User: A tryptophan juts from a helix of this GIY-YIG nuclease family protein from a Dehalococcoidia bacterium, facing a nanobody. I have both sequences.

Target: MAINKPWLRFTRENVEKAPDCQGIYEICSLTPEGKRLWRLGKVHNLRQRLITRLTDPPPPENCYFRYFEAGLSHDIDVLAGALFDSYTRPAREAWEEENKP

Starting nanobody: QVQLVESGGGSVQPGGSLRLSCVVSGYTSSVNLVGWFRQVPGKGLEWVSGISRRRGKTYYADSVKGRFTISQDNAKNTVYLQMNSLKPEDTAMYYCAAFILDPRGITLTVYWGKGTQVTVSS

A model of the two together, with the target as the first chain:
Amino acid sequence: MAINKPWLRFTRENVEKAPDCQGIYEICSLTPEGKRLWRLGKVHNLRQRLITRLTDPPPPENCYFRYFEAGLSHDIDVLAGALFDSYTRPAREAWEEENKP
Amino acid sequence: QVQLVESGGGSVQPGGSLRLSCVVSGYTSSVNLVGWFRQVPGKGLEWVSGISRRRGKTYYADSVKGRFTISQDNAKNTVYLQMNSLKPEDTAMYYCAAFILDPRGITLTVYWGKGTQVTVSS
């Protein structure tokens, strides 16, 4: 399941509008051939994480991002797993393996 | 940072074979999985195959299962895709990608190669 939100240009101006809450996010670069996923993740603070992603390491050229705010009733691990599935099953399996205790 | 360089693409007739290589460099110890993707102009990316670095587990899309074999040589930081019984519909630009999971499992980072062209035609 992909985040069902419009893509925003990955700029400090847009990132600073992100809420100070938990959620999931994805960042892609737009090439002539199409979007290429660069990062996705779950976080306790969307704004703080997205600000960090602007600089270290520097993003690829021509980046866009989007996010989903997760309320207290959301299972953020289930949402992150569904997001991984929207890109590839092997990536989801690797993510689940790294999340085992 | 991780860099990936694909090679081994080319033109073959239907029924032919090619072996693609993907050399991975940089912080290679952090890479959890390497995958192959392909793209026909005007269409989206299609996942083809993947191999996990630690366990060596292999994954294949149904459209290539039985014809393609993914393998790795970790001493050379290289992943291979052996493509047999090639069909015209396998024609595409092939990309390798490295997937990195944060040790706490909260972030996935992906690095992409620039691609190598495979053309299957008579």
């Amino acid at each position: 399941m992909a985040i069902n939100k419009p893509w925003l240009r990955f700029t400090r101006e847009n990132v600073e509008k992100a809420p100070d809450c938990q959620g999931i996010y994805e960042i892609c670069s737009l090439t002539p051939e199409g979007k290429r996923l660069w990062r996705l993740g779950k976080v306790h603070n969307l704004r703080q994480r997205l600000i960090t992603r602007l600089t270290d390491p520097p993003p690829p050229e021509n980046c866009y991002f989007r996010y989903f705010e997760a309320g207290l009733s959301h299972d953020i691990d289930v949402l992150a797993g569904a997001l991984f599935d929207s890109y590839t099953r092997p990536a989801r399996e690797a993510w689940e393996e790294e999340n085992k205790p | 940072q991780v860099q990936l360089v694909e090679s081994g693409g080319g033109s073959v007739q239907p029924g032919g074979s090619l072996r693609l290589s993907c050399v991975v460099s940089g912080y290679t110890s952090s890479v959890n999985l390497v995958g192959w993707f392909r793209q026909v102009p005007g269409k989206g990316l299609e996942w083809v195959s993947g191999i996990s670095r630690r366990r060596g587990k292999t994954y294949y899309a149904d459209s290539v299962k039985g014809r393609f074999t993914i393998s790795q040589d970790n001493a050379k930081n290289t992943v291979y895709l052996q493509m047999n019984s090639l069909k015209p519909e396998d024609t595409a630009m092939y990309y390798c990608a490295a997937f990195i999971l944060d040790p706490r499992g909260i972030t996935l980072t992906v690095y992409w190669g620039k691609g190598t062209q495979v053309t299957v035609s008579s």

How does the nanobody sit?

Advisor: Its CDR3 pairs backbone to backbone with a target strand, at Trp38, Lys42 and Leu40. CDR1 and CDR2 face the helix bearing that tryptophan, Trp95. All structures and binding effects here come from computation, with nothing measured. Numbering is sequential along each chain, with no antibody scheme, and substitutions are always in the nanobody.

User: Is the Y59F mutant worse at binding than the starting design?

Advisor: No, they're predicted to be comparable. In CDR2, Tyr59 rests on the target's Pro90 and Glu93, and phenylalanine shifts to Glu93 and Ala94. The hydroxyl seems dispensable, and the starting design remains the current lead.

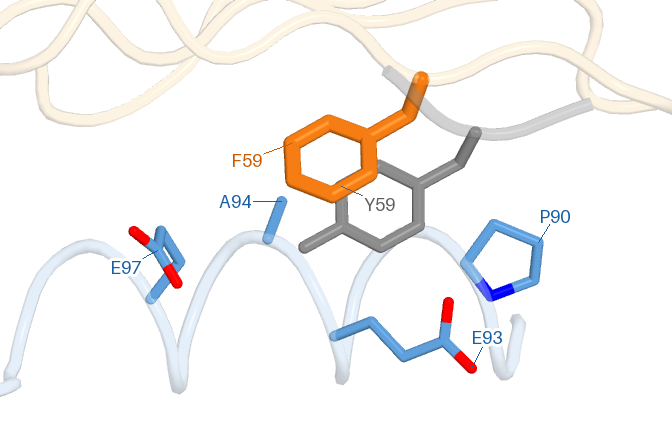
Y59F beside target Pro90, Glu93 and Ala94, with the old side chain gray, the new one orange and target residues blue. The close-ups each come from a single predicted structure, whose polar contacts are dashed; the description keeps to bonds found in a majority of the models.

User: Does R54W tighten or loosen the complex?

Advisor: Neither; the modelled complex holds about as well. CDR2's Arg54 gives up a salt bridge to the target's Glu98, while tryptophan lies against that residue and hydrogen-bonds to it through the backbone, perhaps an even trade.

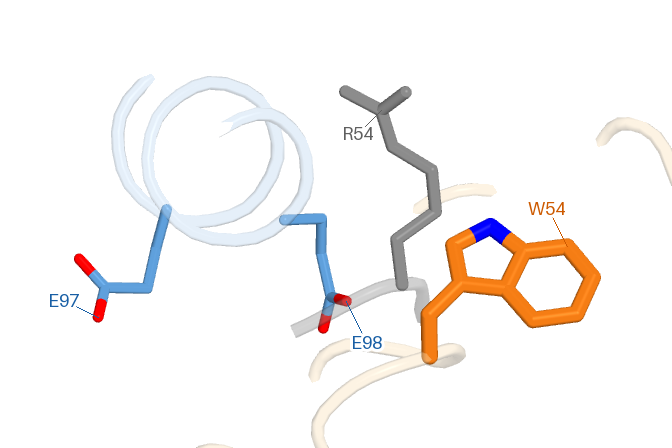
R54W with target Glu97 and Glu98.

User: Is R104Q an improvement or a regression?

Advisor: Neither; it is predicted to perform on par. Neither side chain at this CDR3 position keeps a steady contact with the target.

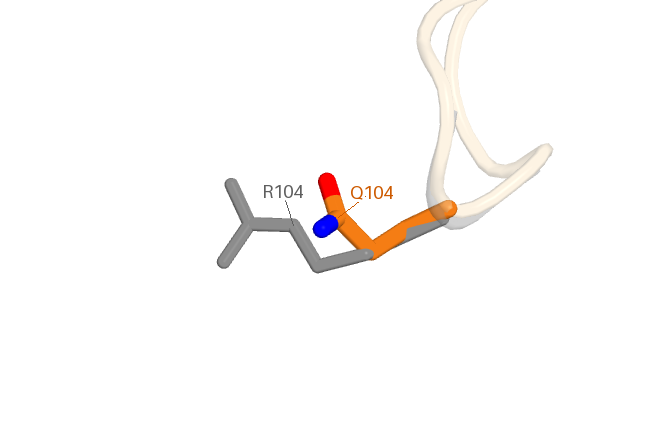
R104Q, with no target residue near enough to draw.

User: Is the I106E mutant a worse binder?

Advisor: No, it's predicted to be better, and it becomes the current lead. Both residues at this CDR3 position lie against the target's Lys42 and pair with its backbone. A negative charge plausibly suits the neighboring lysine, though no salt bridge appears in this model.

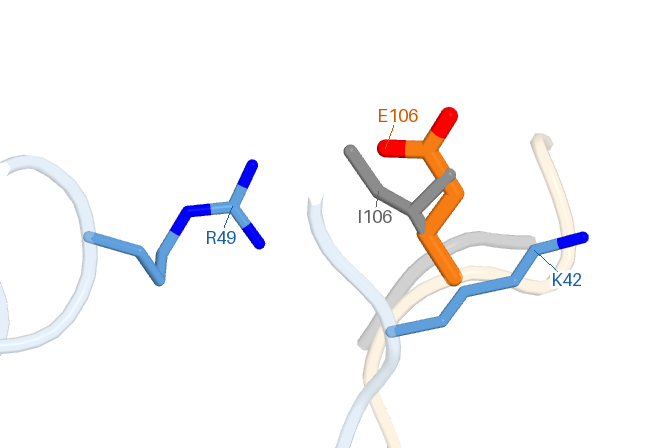
I106E with target Lys42 and Arg49.

User: Do G105D and T107E together tighten or loosen the complex?

Advisor: They tighten the modelled complex, and both are carried forward. In CDR3, Gly105 only grazes the target, whereas aspartate forms a salt bridge with the target's Arg53 and a backbone hydrogen bond to Arg49. Thr107 hydrogen-bonds to those two arginines; glutamate instead forms salt bridges with the target's Arg39 and Arg53 and hydrogen-bonds to Tyr25. The nanobody's Glu106 also gains a salt bridge to Lys42. Acids appear to suit this basic patch, though this mutant cannot divide the credit.

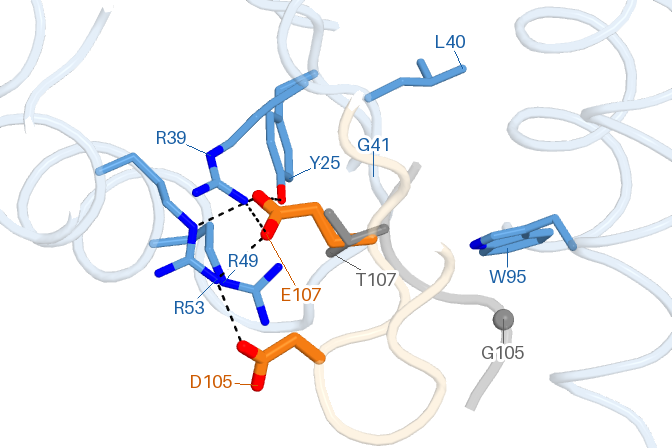
G105D and T107E with target Tyr25, Arg39, Arg49 and Arg53.

User: Is V110L an improvement or a regression over the current lead?

Advisor: A predicted regression. Valine and leucine at this CDR3 position both touch the target's Leu37 and pair with the backbone of Trp38, so those contacts don't explain it. Valine's beta-branched shape may suit a strand better.

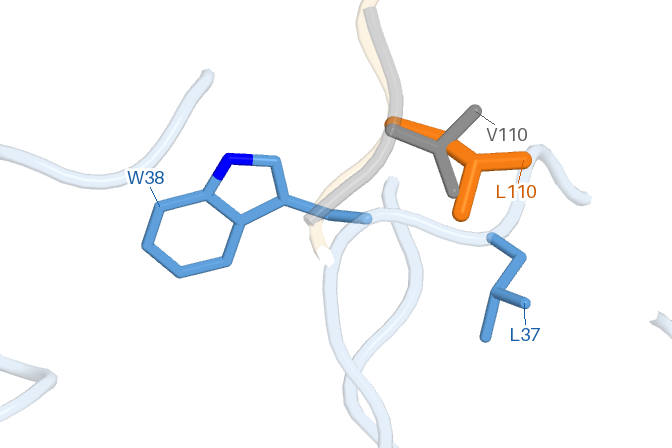
V110L with target Leu37 and Trp38.

User: Does the L33Y mutant bind worse?

Advisor: No, the two are comparable in the prediction. CDR1's Leu33 touches the target's Pro90, and tyrosine adds Ala91 and Ala94. The wider contact brings no evident gain, so leucine stays.

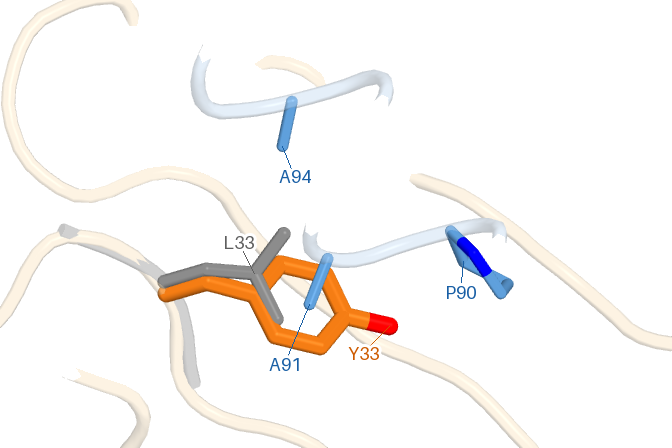
L33Y with target Pro90, Ala91 and Ala94.

User: Does Y59N tighten or loosen the complex?

Advisor: It tightens the modelled complex, giving a new current lead. By now Tyr59 only brushes the target's Pro90 and Glu93, while asparagine settles against Pro90 and Ala94. The nanobody's Leu33 also reaches the target's Phe84 and Trp95, so the smaller residue may let the helix seat better.

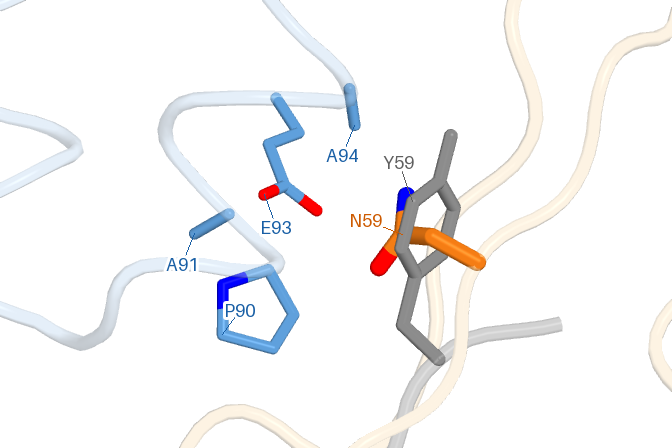
Y59N with target Pro90, Glu93 and Ala94.

User: Is L33Y combined with D105G an improvement or a regression?

Advisor: A regression, by the prediction. Leu33 now nestles against the target's Phe84, Ala94 and Trp95, and tyrosine reaches only Ala91 and Ala94. Glycine at 105 forfeits the bonds to the target's Arg49 and Arg53. Either loss could contribute.

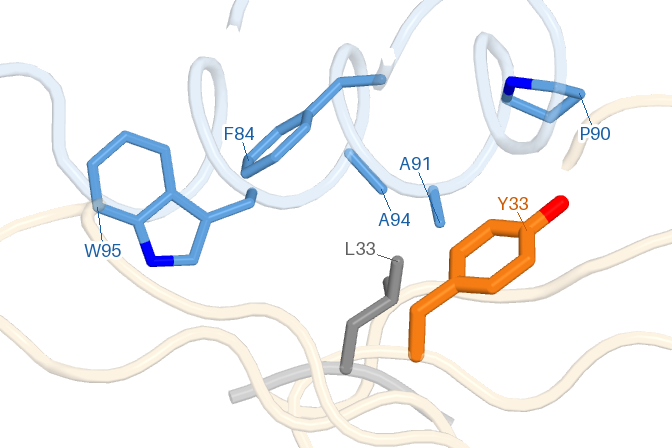
L33Y with target Phe84, Ala91, Ala94 and Trp95.

User: Is the mutant with K57L and F99I worse than the current lead?

Advisor: Yes, it's predicted to be worse. In CDR2, leucine touches the target's Glu97 as Lys57 does, but without the complementary charge. In CDR3, Phe99 rests on the target's Phe84, while isoleucine merely skims Ala91. The lost aromatic contact is a plausible cause, but neither substitution is isolated.

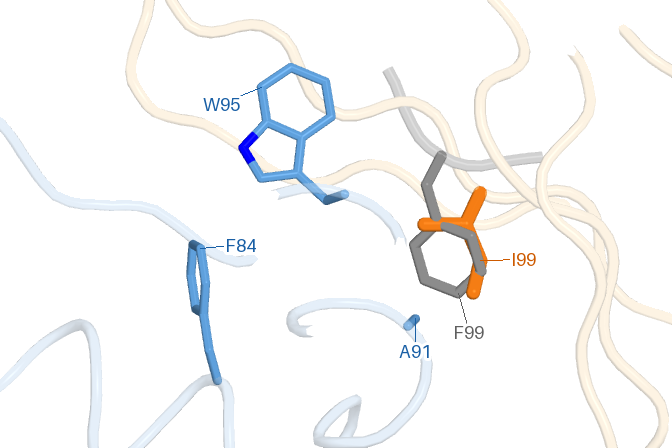
F99I with target Phe84, Ala91 and Trp95.

User: Do R54F and L101R tighten or loosen the complex?

Advisor: They loosen the modelled complex greatly. Arg54 hydrogen-bonds to the target's Glu98 and Lys100, and phenylalanine keeps neither bond. CDR3's Leu101 fits against the target's Ile76, Asp77 and Trp95; arginine keeps Trp95 but leaves the other two and hydrogen-bonds to Asn99. A charge may sit poorly in that largely hydrophobic spot, though the pair shares the blame.

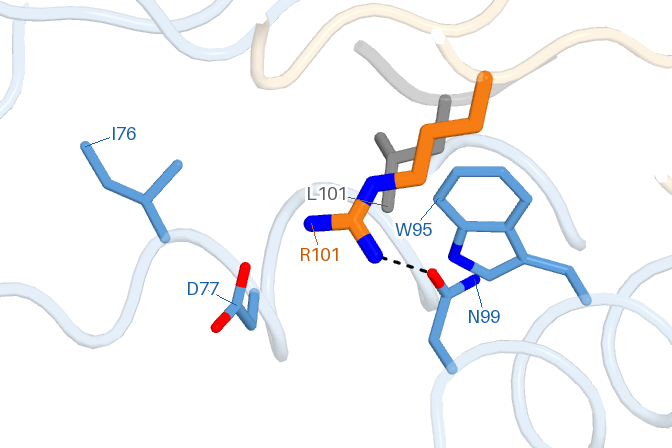
L101R with target Ile76, Asp77, Trp95 and Asn99.

User: Is D105G alone an improvement or a regression?

Advisor: Neither; predicted binding is on par, and aspartate stays. Its bonds to the target's Arg49 and Arg53 vanish, but the nanobody's Glu106 picks up a salt bridge to Arg49, perhaps compensating. This suggests that T107E drives the earlier gain, and that L33Y matters in the loss seen when it accompanies D105G.

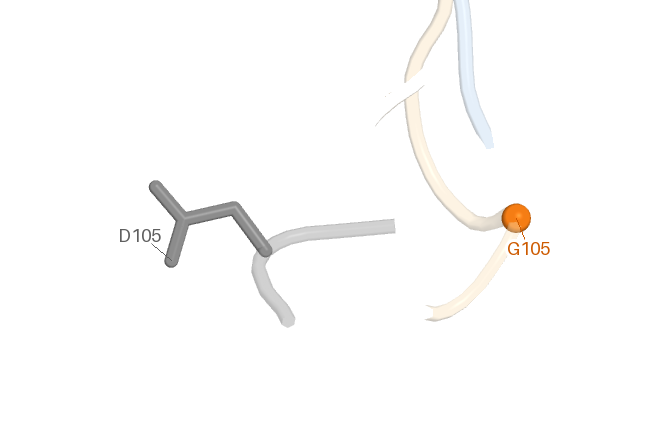
D105G, with the old binder laid onto the new pose and no target residue near enough to draw.

User: Is the E107L mutant worse at binding?

Advisor: Yes, it's predicted to be far worse. Leucine still touches the target's Arg39 and Arg53, but cannot make glutamate's salt bridges to them or its hydrogen bond to Tyr25. Filling the space is apparently not enough where two positive charges need a partner.

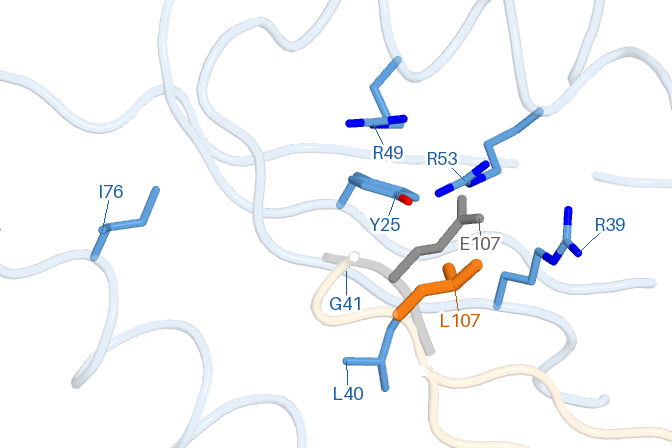
E107L with target Tyr25, Arg39 and Arg53.

User: Does N59R tighten or loosen the complex?

Advisor: It loosens the modelled complex. Arginine gains salt bridges to the target's Glu93 and Glu97, but abandons asparagine's contacts with Pro90 and Ala94, and the nanobody's Leu33 leaves Phe84 and Trp95. A close fit may be worth more here than charge pairs, which contribute little when exposed to water.

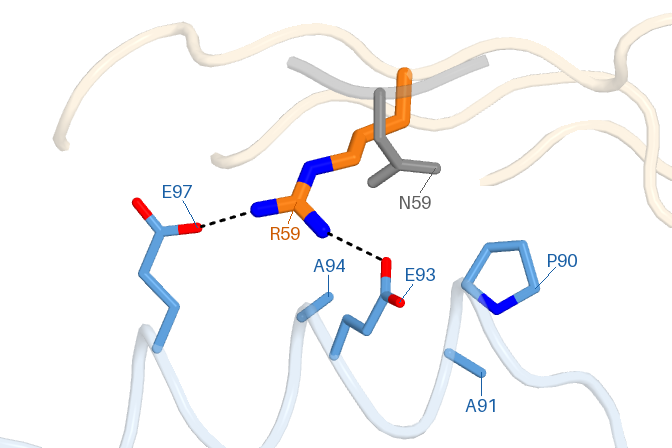
N59R with target Pro90, Glu93, Ala94 and Glu97.

User: Is L101F with E106I an improvement or a regression?

Advisor: A predicted regression. Phenylalanine at 101 keeps the target's Trp95 but trades Ile76 and Asp77 for Phe84. Isoleucine at 106 retains the backbone pairing with the target's Lys42 and loses the salt bridge. That fits the earlier benefit of I106E, but leaves the effect of L101F uncertain.

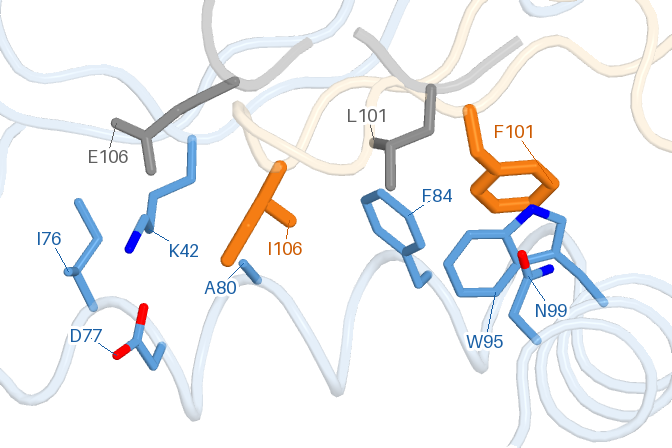
L101F and E106I with target Lys42, Ile76, Phe84 and Trp95.

User: Does the mutant with R54I and T109L bind worse?

Advisor: Yes, far worse in the prediction. Isoleucine at 54 keeps its backbone bond to the target's Glu98, but loses arginine's bonds to the backbones of Glu98 and Lys100. In CDR3, Thr109 hydrogen-bonds to the target's Arg39, which leucine can only lean on. Both remove polar contacts, and their shares are unknown.

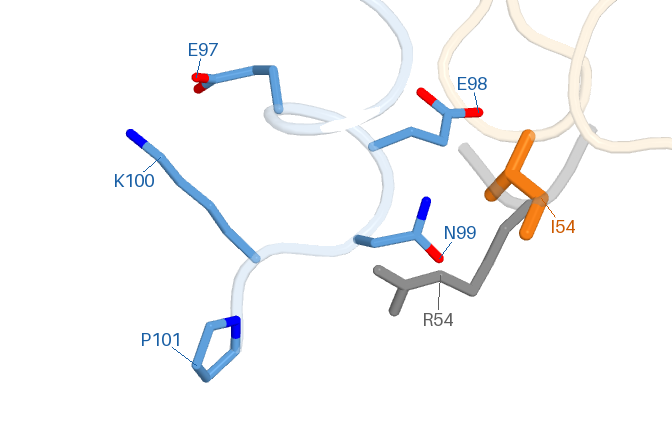
R54I with target Glu97, Glu98 and Lys100.

User: Does L101Q tighten or loosen the complex?

Advisor: It loosens the modelled complex. Glutamine touches the target's Phe84 and hydrogen-bonds to Trp95, but loses Ile76 and Asp77. Arginine and phenylalanine lose those same two contacts, which suggests that leucine's shape matters along with its hydrophobicity.

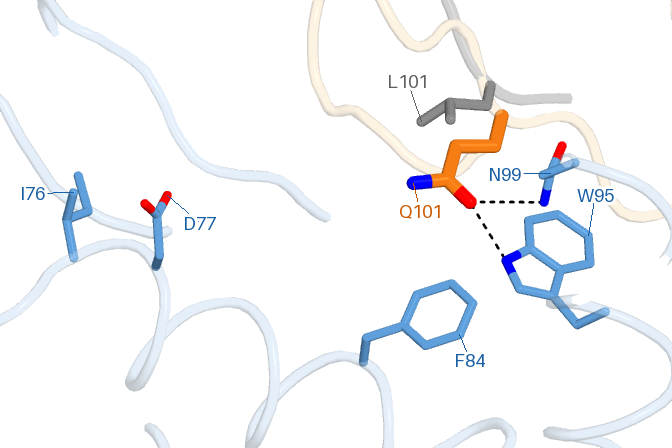
L101Q with target Ile76, Asp77, Phe84 and Trp95.

User: Is R54K an improvement or a regression?

Advisor: Neither; it is expected to perform on par. Lysine preserves the hydrogen bonds to the target's Glu98 and drops the one to Lys100, which therefore seems dispensable. Arginine stays.

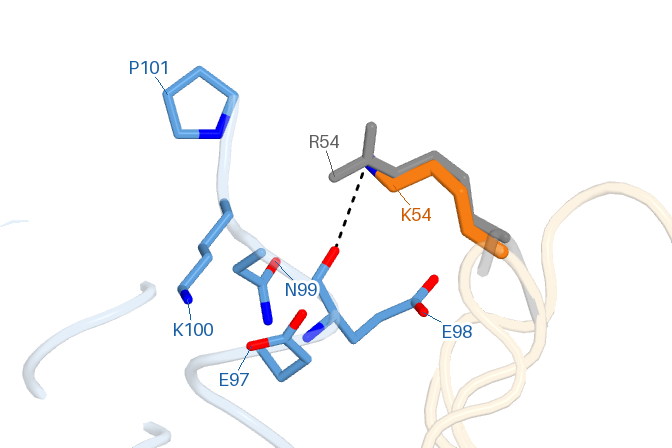
R54K with target Glu97, Glu98 and Lys100.

User: Which design comes out ahead overall?

Advisor: The one carrying Y59N, G105D, I106E and T107E. It is predicted to bind far better than the starting nanobody, with a confidently modelled interface.

Final nanobody: QVQLVESGGGSVQPGGSLRLSCVVSGYTSSVNLVGWFRQVPGKGLEWVSGISRRRGKTNYADSVKGRFTISQDNAKNTVYLQMNSLKPEDTAMYYCAAFILDPRDEELTVYWGKGTQVTVSS

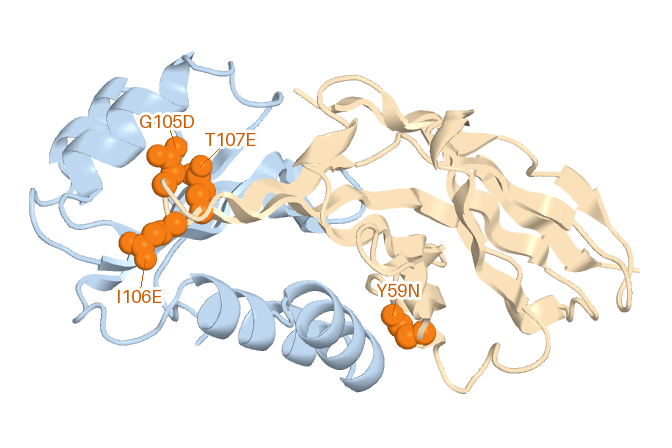
The final complex, with the target pale blue, the nanobody pale orange and the side chains that differ from the start as orange spheres.

User: What does this target want from a binder?

Advisor: The predictions favor a CDR3 that pairs with the target's strand and offers acids to its basic patch. The clearest case is glutamate at nanobody position 107, facing the target's Arg39, Arg53 and Tyr25, followed by glutamate at 106 beside Lys42. Aspartate at 105 is optional, and valine is preferred to leucine at 110.

Against the target's helices, they favor a snug fit: leucine at nanobody position 101 between Ile76 and Trp95, and compact asparagine at 59 against Pro90 and Ala94. The nanobody's Leu33, Phe99 and Thr109 look worth keeping, though that rests on paired substitutions. Position 104 accepts glutamine, and 54 accepts lysine or, in the starting design, tryptophan.

They disfavor replacing the acids at 106 or 107 with hydrophobic residues, making 101 polar, and putting arginine at 59, even though it gains salt bridges.